The target was a dinitrogenase iron-molybdenum cofactor biosynthesis domain-containing protein from Methanobrevibacter. Its site combined helical surface with a strand and an adjoining loop, and the binder was an antibody Fv.

Target sequence: MSYKVAIASNDGVNVNEHFGRAEKFLIYEIHEDETYELLETRKANASCVGDGNNGNQRNKVIKLIFDVQVVLVANVGPGAIDDLINNDIKPYATSFTIENALNELIKIDNG

Starting design: VH: QVQLVQSGAEVKKPGASVKVSCKAFGYTFTEYEMHWVRQAPGQGLEWVGWIDPNNGNTNYAQKFQGRVTMTRDTSISTAYMELSRLRSDDTAVYYCARPPAIQRAFPIWGQGTMVTVSS VL: DIQMTQSPSSVSASVGDRVTIACRASESVYFYLNWYQQRPGKAPQLLIYAANKLESGVPSRFSGSGSGTDFTLTINSLQPEDFATYYCQQDLRFPLTFGGGTKLEIK

Computed backbone of the complex, before any changes:
């Protein structure tokens, strides 16, 4: 069964944006045969100041990625973790390449 | 085969410094975090900190802040942990450990380096 | 810091027994919980990650369960090589913290 992953990235190469401050999310599909592809980019209205811990702002970001099962970010706060998990979205924090992160995510799902 | 090979045992006096090395084999050194964990004789595991080998950024446990320095040399795929102003309670086995990219569980450990601080 | 508390600190058991080891976090770590086995004189070995996922090469008699604050490692049909010390560890946030360990001894 395939599933979707949202990735907070400003350069398309690295996972490098905080969940609440990310300006865009790259949406990848992970296939059963352990391949992945970029589906689209979704733009967010992140605050240019602050840490994105406003409940209304978090709800807007979660709505933007409502259909994903996993989100990869550089950082995520406790309140956002609660909100994501309550919406059946698993957060992972990493600052490495998207390719490396997706390959490791696939290993987790098969274990 | 992924492997971490550490430098040999060290005996130091209180007040000295020690620098432990950890050489990585079988993977791209700059694409994974390198962590350091210690274990005093007969005791549990204690996280010391980590380094991002790509950019040199570090994060240390508060109790080591100001005494530990983690560095790396990417040309030889080697991470280093230096602990200064040694005390007898720094006597421990020091491990390097590598997590996968999106977790901080440790499937890969070095063999450990015993550091003995004798008064 | 997130405190990890293991119980019991030691347990005596016989080959073939079923053993459970508990780990409690001072605050929710959700599924960000890992288990290790350590034999004397050796580096720790990862057994379980993400609360219940078995590391490659680890025998199926090991299993993890729980989420949030309360976690359990279970060893079914204990084998001679299982006499070791077991640690839990959270990887939700820095500093990474380990439980105090549970020593499993032969009865």
């Amino acid at each position: 069964m395939s599933y979707k992953v949202a990735i907070a990235s400003n350069d398309g190469v690295n996972v490098n944006e905080h969940f609440g401050r990310a300006e865009k999310f790259l949406i990848y599909e992970i296939h059963e045969d352990e391949t992945y592809e970029l589906l689209e980019t979704r733009k967010a209205n992140a605050s240019c100041v602050g840490d994105g811990n406003n409940g209304n702002q978090r709800n807007k970001v979660i709505k933007l990625i409502f259909d994903v099962q996993v989100v990869l970010v550089a950082n995520v706060g406790p309140g956002a973790i609660d909100d994501l998990i309550n919406n059946d979205i698993k957060p992972y924090a990493t600052s490495f390449t998207i390719e490396n992160a997706l390959n490791e995510l696939i290993k987790i799902d098969n274990g | 085969q992924v492997q971490l090979v550490q430098s040999g045992a060290e005996v130091k006096k209180p007040g000295a410094s020690v620098k432990v090395s950890c050489k990585a084999f079988g993977y791209t050194f700059t694409e994974y975090e390198m962590h350091w964990v210690r274990q005093a004789p007969g005791q549990g595991l204690e996280w010391v900190g980590w380094i991002d080998p790509n950019n040199g950024n570090t994060n240390y446990a508060q109790k080591f802040q100001g005494r530990v320095t983690m560095t790396r040399d990417t040309s030889i795929s080697t991470a280093y942990m230096e602990l200064s102003r040694l005390r007898s309670d720094d006597t421990a086995v020091y491990y390097c450990a590598r997590p996968p990219a999106i977790q901080r569980a440790f499937p890969i450990w070095g063999q450990g380096t015993m550091v003995t601080v004798s008064s | 810091d997130i405190q990890m508390t293991q119980s019991p600190s030691s347990v005596s058991a016989s080959v073939g027994d079923r053993v459970t080891i508990a780990c409690r976090a001072s605050e929710s770590v959700y599924f960000y919980l890992n288990w290790y086995q350590q034999r004397p004189g050796k580096a720790p070995q990862l057994l379980i990650y993400a609360a219940n996922k078995l590391e490659s090469g680890v025998p199926s008699r090991f299993s993890g369960s729980g989420s949030g604050t309360d976690f359990t490692l279970t060893i079914n049909s204990l084998q001679p090589e299982d006499f070791a010390t077991y640690y839990c560890q959270q990887d939700l946030r820095f500093p990474l913290t380990f439980g105090g360990g549970t020593k499993l001894e032969i009865k």

Residues are numbered sequentially along each chain. On the target, the site included a helical stretch from Pro78 to Ile85, a strand from Lys90 to Thr94, loop residues Ser95 and Phe96, and another helical stretch from Asn100 to Ile108.

All structures and effects on binding were computed, and none was tested by experiment. Each trial made one edit to the incumbent, the best design up to that point, and was judged against it.

## Trial 1: heavy-chain Pro100

The first edit put leucine in place of heavy-chain Pro100, in CDR-H3. The starting design had no reliable pose, so the proline's contacts were unknown. The edit was computed to be unfavorable and was dropped. The variant could not be placed reliably either, leaving no structural explanation.

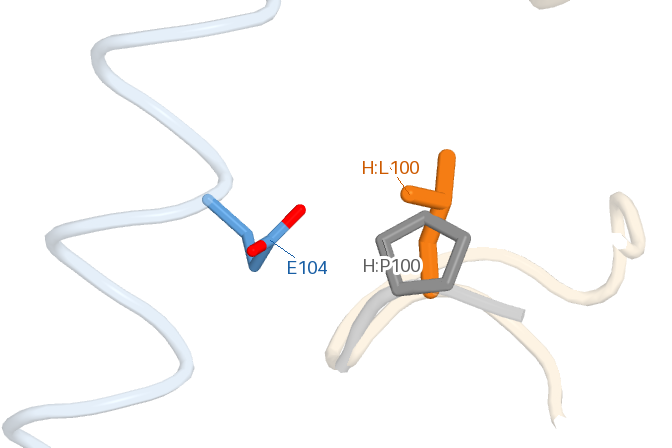
Leucine (orange) in place of heavy-chain Pro100 (gray), with target Glu104 (blue). Dashes in these pictures mark polar contacts in a single prediction; the description keeps to bonds found in a majority of the models.

## Trial 2: heavy-chain Gln103

Leucine was tried in place of heavy-chain Gln103, another CDR-H3 residue with unknown contacts. The modelled interface improved, and the variant became the incumbent. The complex now had a credible pose, with the leucine against target Tyr92 and Ile108. These aromatic and aliphatic side chains probably suited a nonpolar partner better than an amide, which is costly to remove from water.

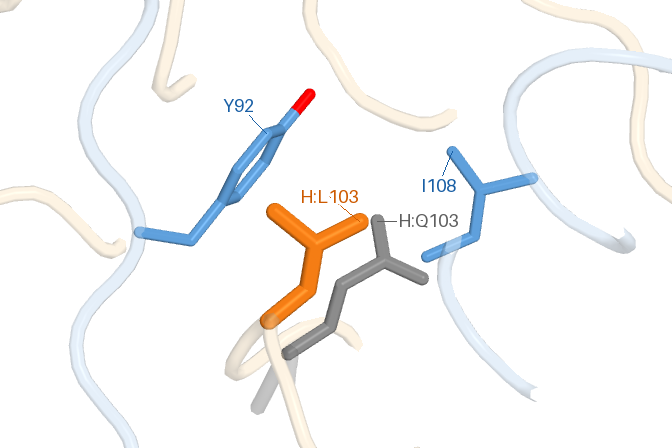
Leucine in place of heavy-chain Gln103, with target Tyr92 and Ile108.

## Trial 3: light-chain Tyr30

Phenylalanine in place of light-chain Tyr30 removed a hydroxyl from CDR-L1. The tyrosine had lain against target Ile81, Asp82 and Ile85, hydrogen bonding to Asp82. The edit was predicted to be damaging, and tyrosine stayed. The variant's pose was uncertain, so loss of that hydrogen bond was only a plausible cause.

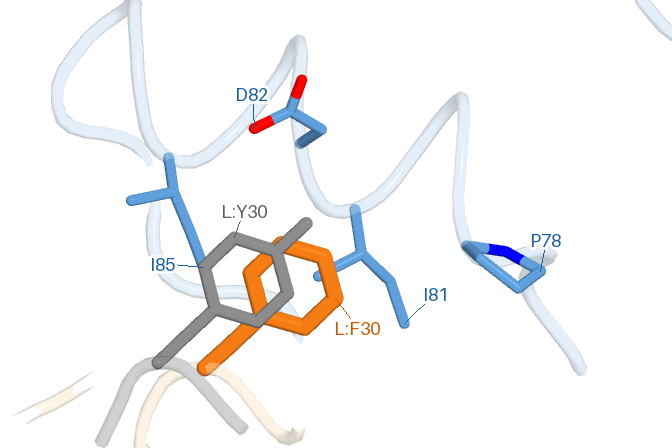
Phenylalanine in place of light-chain Tyr30, with target Pro78, Ile81, Asp82 and Ile85.

## Trial 4: heavy-chain Ile102

Arginine went in place of heavy-chain Ile102, a CDR-H3 residue nestled among target Tyr92, Thr94, Ala101, Glu104, Leu105 and Ile108. The modelled interface deteriorated sharply, and the edit was rejected. No dependable pose remained. A long, charged side chain was probably ill suited to this largely nonpolar pocket between strand and helix, even with target Glu104 nearby.

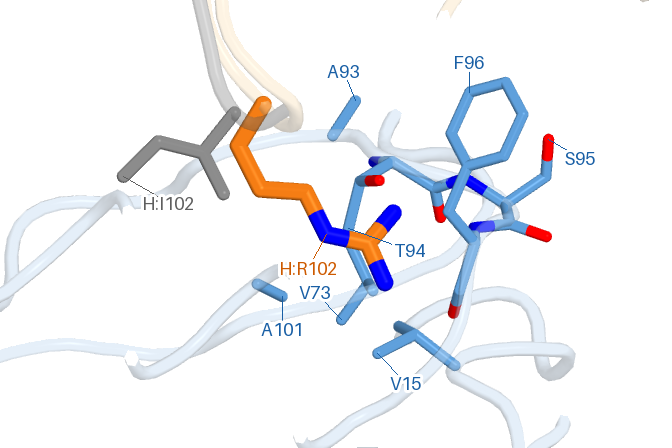
Arginine in place of heavy-chain Ile102, laid onto the earlier design's pose, with target residues including Val73, Thr94, Phe96 and Ala101.

## Trial 5: heavy-chain Ile102

Phenylalanine in place of heavy-chain Ile102 brought an aromatic ring to the position that filled the same pocket. This was computed to be unfavorable, so isoleucine was retained. Again the binder could not be positioned with confidence. Hydrophobicity alone was apparently insufficient, and both replacements may have been too large for a space that suited a compact, branched residue.

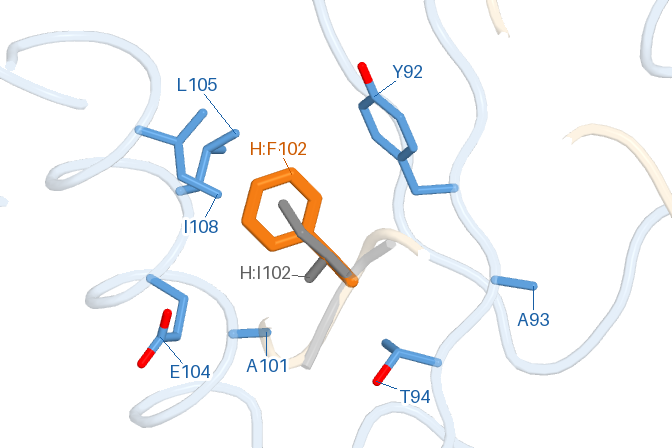
Phenylalanine in place of heavy-chain Ile102, with target residues including Tyr92, Thr94, Leu105 and Ile108.

## Trial 6: light-chain Leu54

This trial put isoleucine in place of light-chain Leu54, a CDR-L2 residue with no consistent target contact. The edit was predicted to be tolerated, without benefit, and the incumbent stood. Isoleucine only grazed target Gly111. Exchanging similar side chains at the margin of the interface presumably altered little.

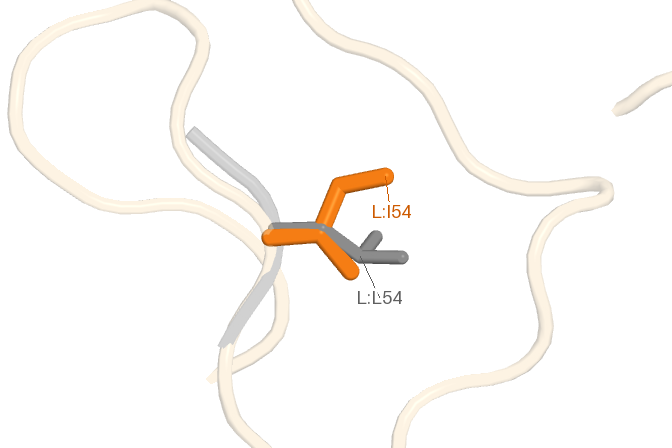
Isoleucine in place of light-chain Leu54, with no target residue near enough to be drawn.

## Trial 7: heavy-chain Asp52

Asparagine was introduced in place of heavy-chain Asp52, in CDR-H2, which rested against target Phe96. The modelled interface improved greatly, and the edit was carried forward. Asparagine kept the same contact, while light-chain Leu92 lost its packing against target Ile81, so the contacts did not explain the gain. One possibility is that a neutral amide was easier to bury beside an aromatic ring than a carboxylate of nearly the same shape.

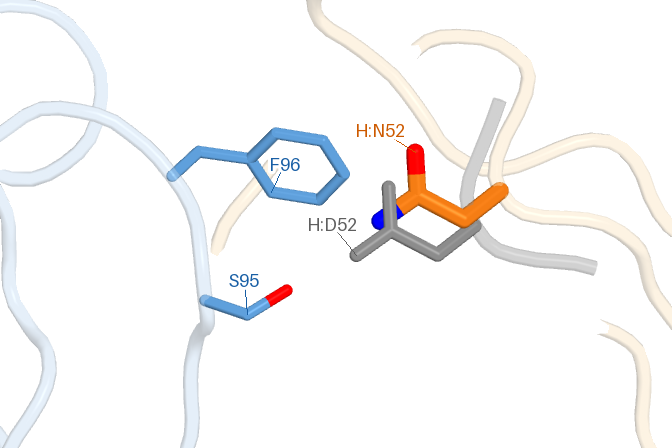
Asparagine in place of heavy-chain Asp52, with target Ser95 and Phe96.

## Trial 8: light-chain Phe31

The edit was arginine in place of light-chain Phe31, whose ring extended from CDR-L1 to target Ile85, Lys90, Pro91 and Tyr92. It was predicted to be damaging and was discarded. Arginine found no stable partner, probably because it could not reproduce the ring's packing and brought positive charge near target Lys90.

Elsewhere, hydrogen bonds were lost from heavy-chain Tyr32 to target Glu104 and from light-chain Tyr49 to the backbone of target Ile108. Heavy-chain Ala101 gained contact with target Asn100, light-chain Leu92 regained target Ile81, and light-chain Lys53 no longer lay near the like charge of target Lys90, but these shifts evidently did not compensate.

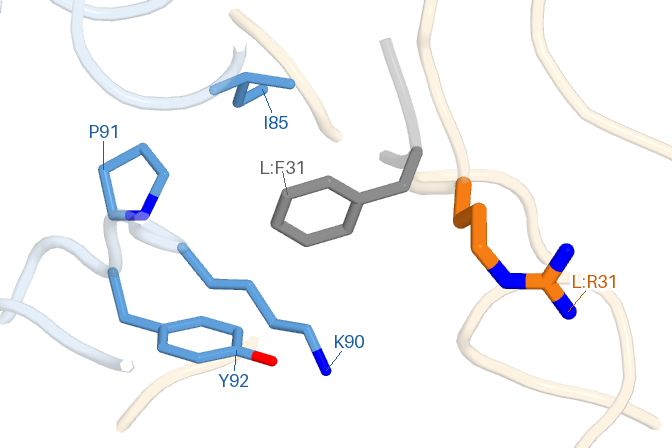
Arginine in place of light-chain Phe31, with target Ile85, Lys90, Pro91 and Tyr92.

## Trial 9: light-chain Tyr30

Asparagine was tried in place of light-chain Tyr30, which still covered target Ile81, Asp82 and Ile85, though now without the hydrogen bond. The edit was computed to be strongly unfavorable and was not kept. Asparagine reached only Ile85, suggesting that a short polar side chain could not cover this helix face. Light-chain Leu92 and Arg93 picked up target Ile81 and Pro78, respectively, but the hydrogen bonds from heavy-chain Tyr32 and light-chain Tyr49 again disappeared.

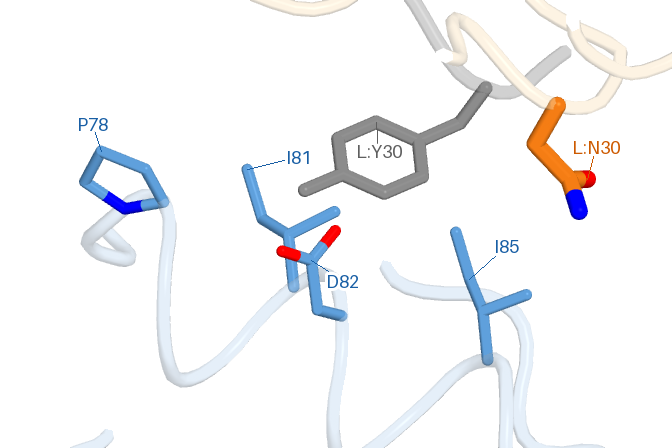
Asparagine in place of light-chain Tyr30, with target Pro78, Ile81, Asp82 and Ile85.

## Trial 10: heavy-chain Glu31

Aspartate in place of heavy-chain Glu31 shortened a CDR-H1 residue whose backbone hydrogen bonded to target Asn100. The modelled interface was essentially unchanged, and glutamate stayed. The bond persisted, as might be expected of a main-chain interaction that depended little on side-chain length.

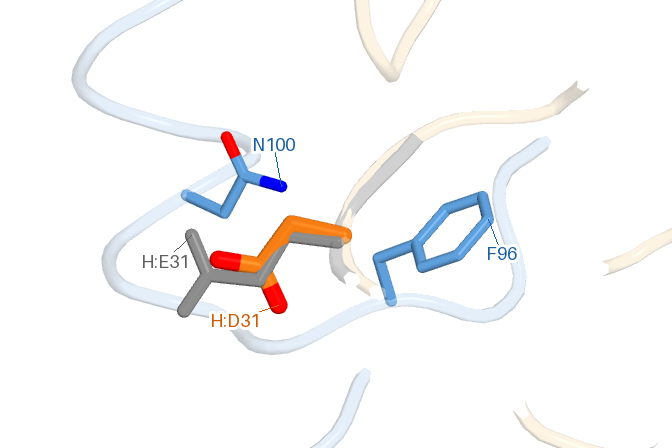
Aspartate in place of heavy-chain Glu31, with target Phe96 and Asn100.

## Trial 11: heavy-chain Pro100

Leucine in place of heavy-chain Pro100 was tried again, now alongside heavy-chain Asn52 and Leu103. The proline only brushed target Glu104. This time the edit was predicted to be advantageous, and it entered the incumbent.

Leucine packed against target Glu104, although heavy-chain Leu103 lost contact with target Ile108, and heavy-chain Tyr32 and light-chain Tyr49 lost their hydrogen bonds to the target. Either the added packing or release of proline's backbone constraint could have helped. The contrast with trial 1 showed that the edit's predicted value depended on the rest of the design.

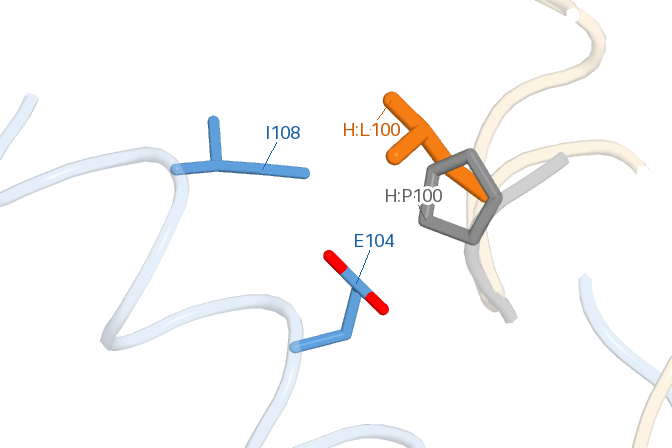
Leucine in place of heavy-chain Pro100, with target Glu104 and Ile108.

## Trial 12: heavy-chain Tyr32

Glutamate went in place of heavy-chain Tyr32, a CDR-H1 residue by then in only light contact with target Phe96, Asn100 and Glu104. The modelled interface deteriorated severely, and tyrosine was retained. Glutamate kept just a glancing contact with Phe96, and the backbone bond from heavy-chain Glu31 to target Asn100 was lost. Repulsion from target Glu104 was a likely contributor, perhaps compounded by the acidic neighbors, heavy-chain Glu31 and Glu33.

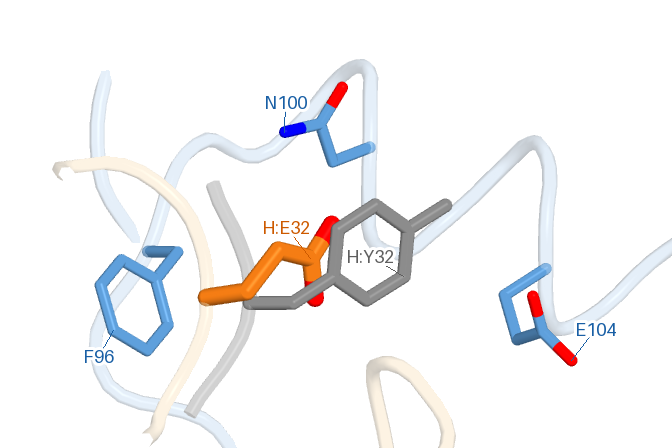
Glutamate in place of heavy-chain Tyr32, with target Phe96, Asn100 and Glu104.

## Trial 13: heavy-chain Leu100

Glycine in place of heavy-chain Leu100 removed the side chain that lay against target Glu104. The edit was computed to be about neutral, so leucine remained.

Glycine scarcely reached Glu104, but the backbone of heavy-chain Ile102 gained a hydrogen bond to that residue. Heavy-chain Ala101 now met target Asn100, and heavy-chain Glu31 bonded to Asn100 through its side chain instead of its backbone. That glycine matched leucine suggested that the gain in trial 11 owed more to removing proline than to leucine's bulk, although the new contacts may have offset lost packing.

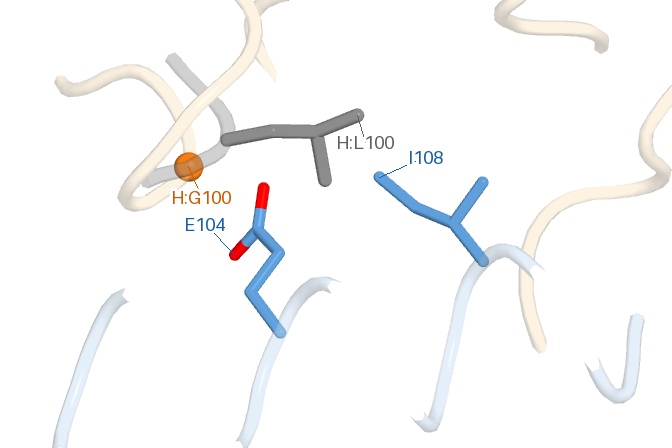
Glycine in place of heavy-chain Leu100, with target Glu104 and Ile108.

## Trial 14: heavy-chain Ala101

Serine was put in place of heavy-chain Ala101, a CDR-H3 residue that leaned on target Glu104 and made a backbone hydrogen bond to target Thr94. The modelled interface held level, and the edit was not adopted. Serine preserved both interactions, and both it and heavy-chain Ile102 gained backbone bonds to target Glu104. Loss of the backbone bond from heavy-chain Glu31 to target Asn100, or the cost of burying polar groups, may have cancelled any benefit.

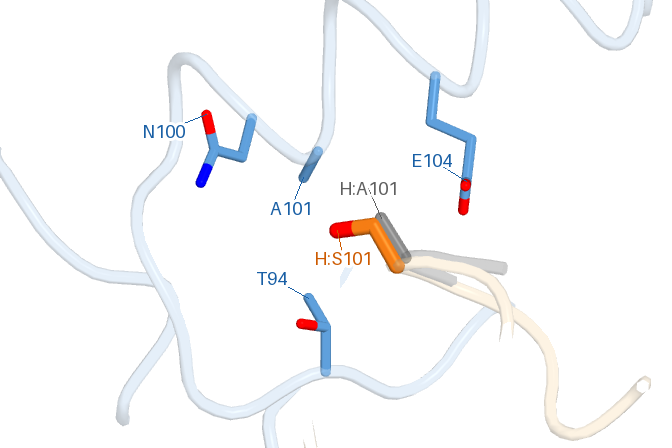
Serine in place of heavy-chain Ala101, with target Thr94, Asn100, Ala101 and Glu104.

## Trial 15: heavy-chain Glu31

Aspartate in place of heavy-chain Glu31 recurred with heavy-chain Leu100 present. The glutamate's backbone was still bonded to target Asn100. The edit was predicted to be tolerated but no better, leaving the incumbent unchanged. As in trial 10, both the bond and the charge were preserved, which probably made the two acids interchangeable.

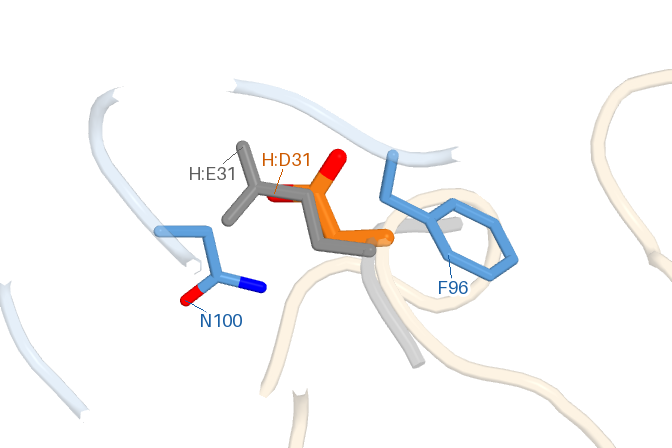
Aspartate in place of heavy-chain Glu31, with target Phe96 and Asn100.

## Trial 16: light-chain Tyr30

This trial put lysine in place of light-chain Tyr30, the ring spanning target Ile81, Asp82 and Ile85. The result was computed to be unfavorable, and tyrosine stayed. Lysine lay along Asp82 and Ile85 and formed a salt bridge with Asp82, but no longer covered Ile81. The charge pair apparently could not make up for the ring's broader packing.

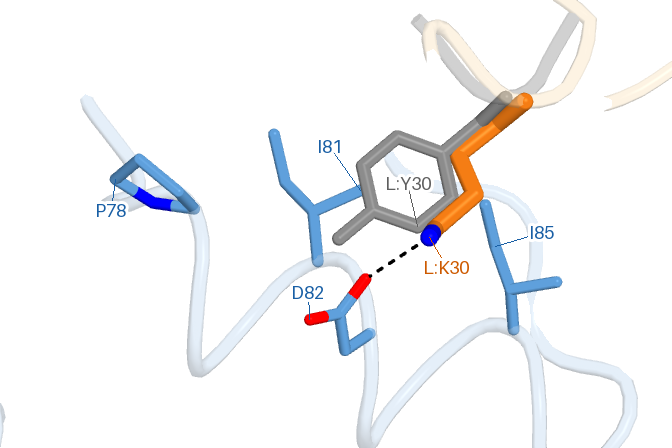
Lysine in place of light-chain Tyr30, with target Pro78, Ile81, Asp82 and Ile85.

## Trial 17: light-chain Tyr32

Phenylalanine was tried in place of light-chain Tyr32, a CDR-L1 residue hydrogen bonded to the backbone of target Pro91. The modelled interface neither improved nor deteriorated appreciably, and the incumbent stood. Phenylalanine lost the bond and only skimmed Pro91. The bond probably contributed little overall, since water can satisfy the same groups in the separated proteins.

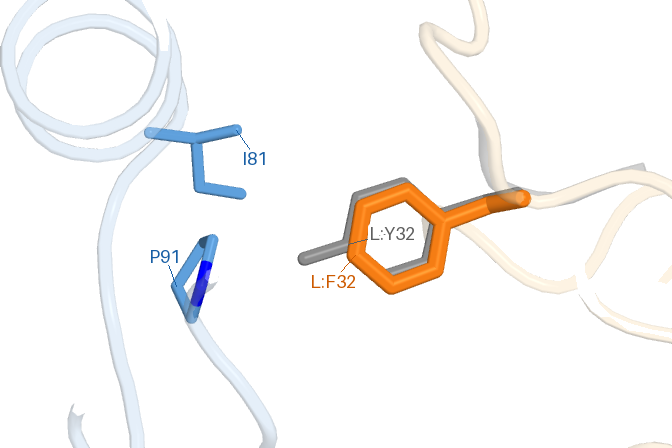
Phenylalanine in place of light-chain Tyr32, with target Ile81 and Pro91.

## Trial 18: heavy-chain Tyr32

Phenylalanine went in place of heavy-chain Tyr32, which lightly touched target Phe96, Asn100 and Glu104. The edit was predicted to be tolerated, with no gain, and was not carried forward. The same faint contacts remained. Together with trial 12, this suggested that the hydroxyl was dispensable as long as the residue stayed neutral and aromatic.

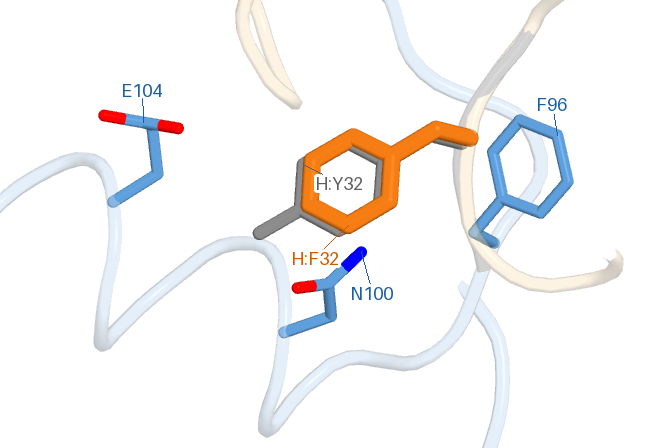
Phenylalanine in place of heavy-chain Tyr32, with target Phe96, Asn100 and Glu104.

## The final design

The best design was the incumbent from trial 11: VH: QVQLVQSGAEVKKPGASVKVSCKAFGYTFTEYEMHWVRQAPGQGLEWVGWINPNNGNTNYAQKFQGRVTMTRDTSISTAYMELSRLRSDDTAVYYCARPLAILRAFPIWGQGTMVTVSS VL: DIQMTQSPSSVSASVGDRVTIACRASESVYFYLNWYQQRPGKAPQLLIYAANKLESGVPSRFSGSGSGTDFTLTINSLQPEDFATYYCQQDLRFPLTFGGGTKLEIK

It carried asparagine in place of Asp52, leucine in place of Pro100 and leucine in place of Gln103, all heavy-chain edits. It was computed to be far more favorable than the start, and its interface was modelled with confidence.

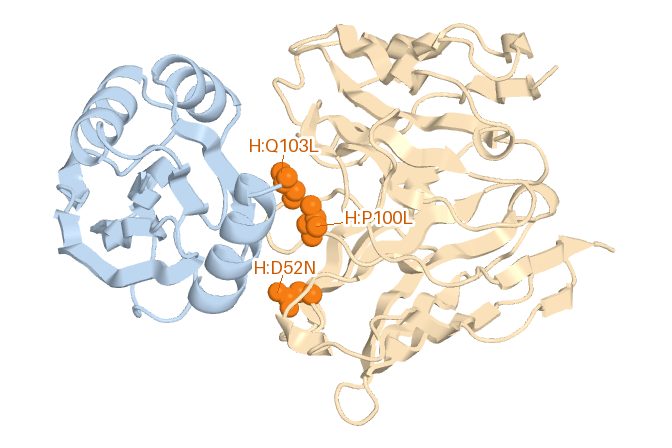
The whole final complex, with the target pale blue, the binder pale orange and the side chains that differ from the start as orange spheres.

## What the target wants from a binder

The predictions favored aliphatic CDR-H3 residues against the strand and helix around target Tyr92. Heavy-chain Ile102 sat among target Tyr92, Thr94, Ala101, Leu105 and Ile108, and was preferred to both arginine and phenylalanine. Leucine was preferred to glutamine at heavy-chain 103. Alanine or serine at heavy-chain 101 supported the backbone bond to target Thr94. At heavy-chain 100, leucine surpassed proline only with the other retained edits present, and glycine did about as well.

Around target Phe96, the models favored neutral asparagine over aspartate at heavy-chain 52 and an aromatic ring at heavy-chain 32. Heavy-chain Glu33 also met Phe96 but was never varied, and either acid served at heavy-chain 31.

Across target Ile81 to Tyr92, the predictions favored the rings of light-chain Tyr30 and Phe31, with tyrosine preferred even to phenylalanine at position 30. Light-chain 32 accepted either ring. Light-chain Tyr49 and Lys53 rested on target Ile108, though their preferences went untested.

The choices predicted to be most damaging, and so the first to avoid, were arginine in the heavy-chain 102 pocket, an acid at heavy-chain 32 or 52, and a short polar residue at light-chain 30. Trading the light-chain rings at 30 or 31 for basic side chains was also computed to be unfavorable, even when a salt bridge formed.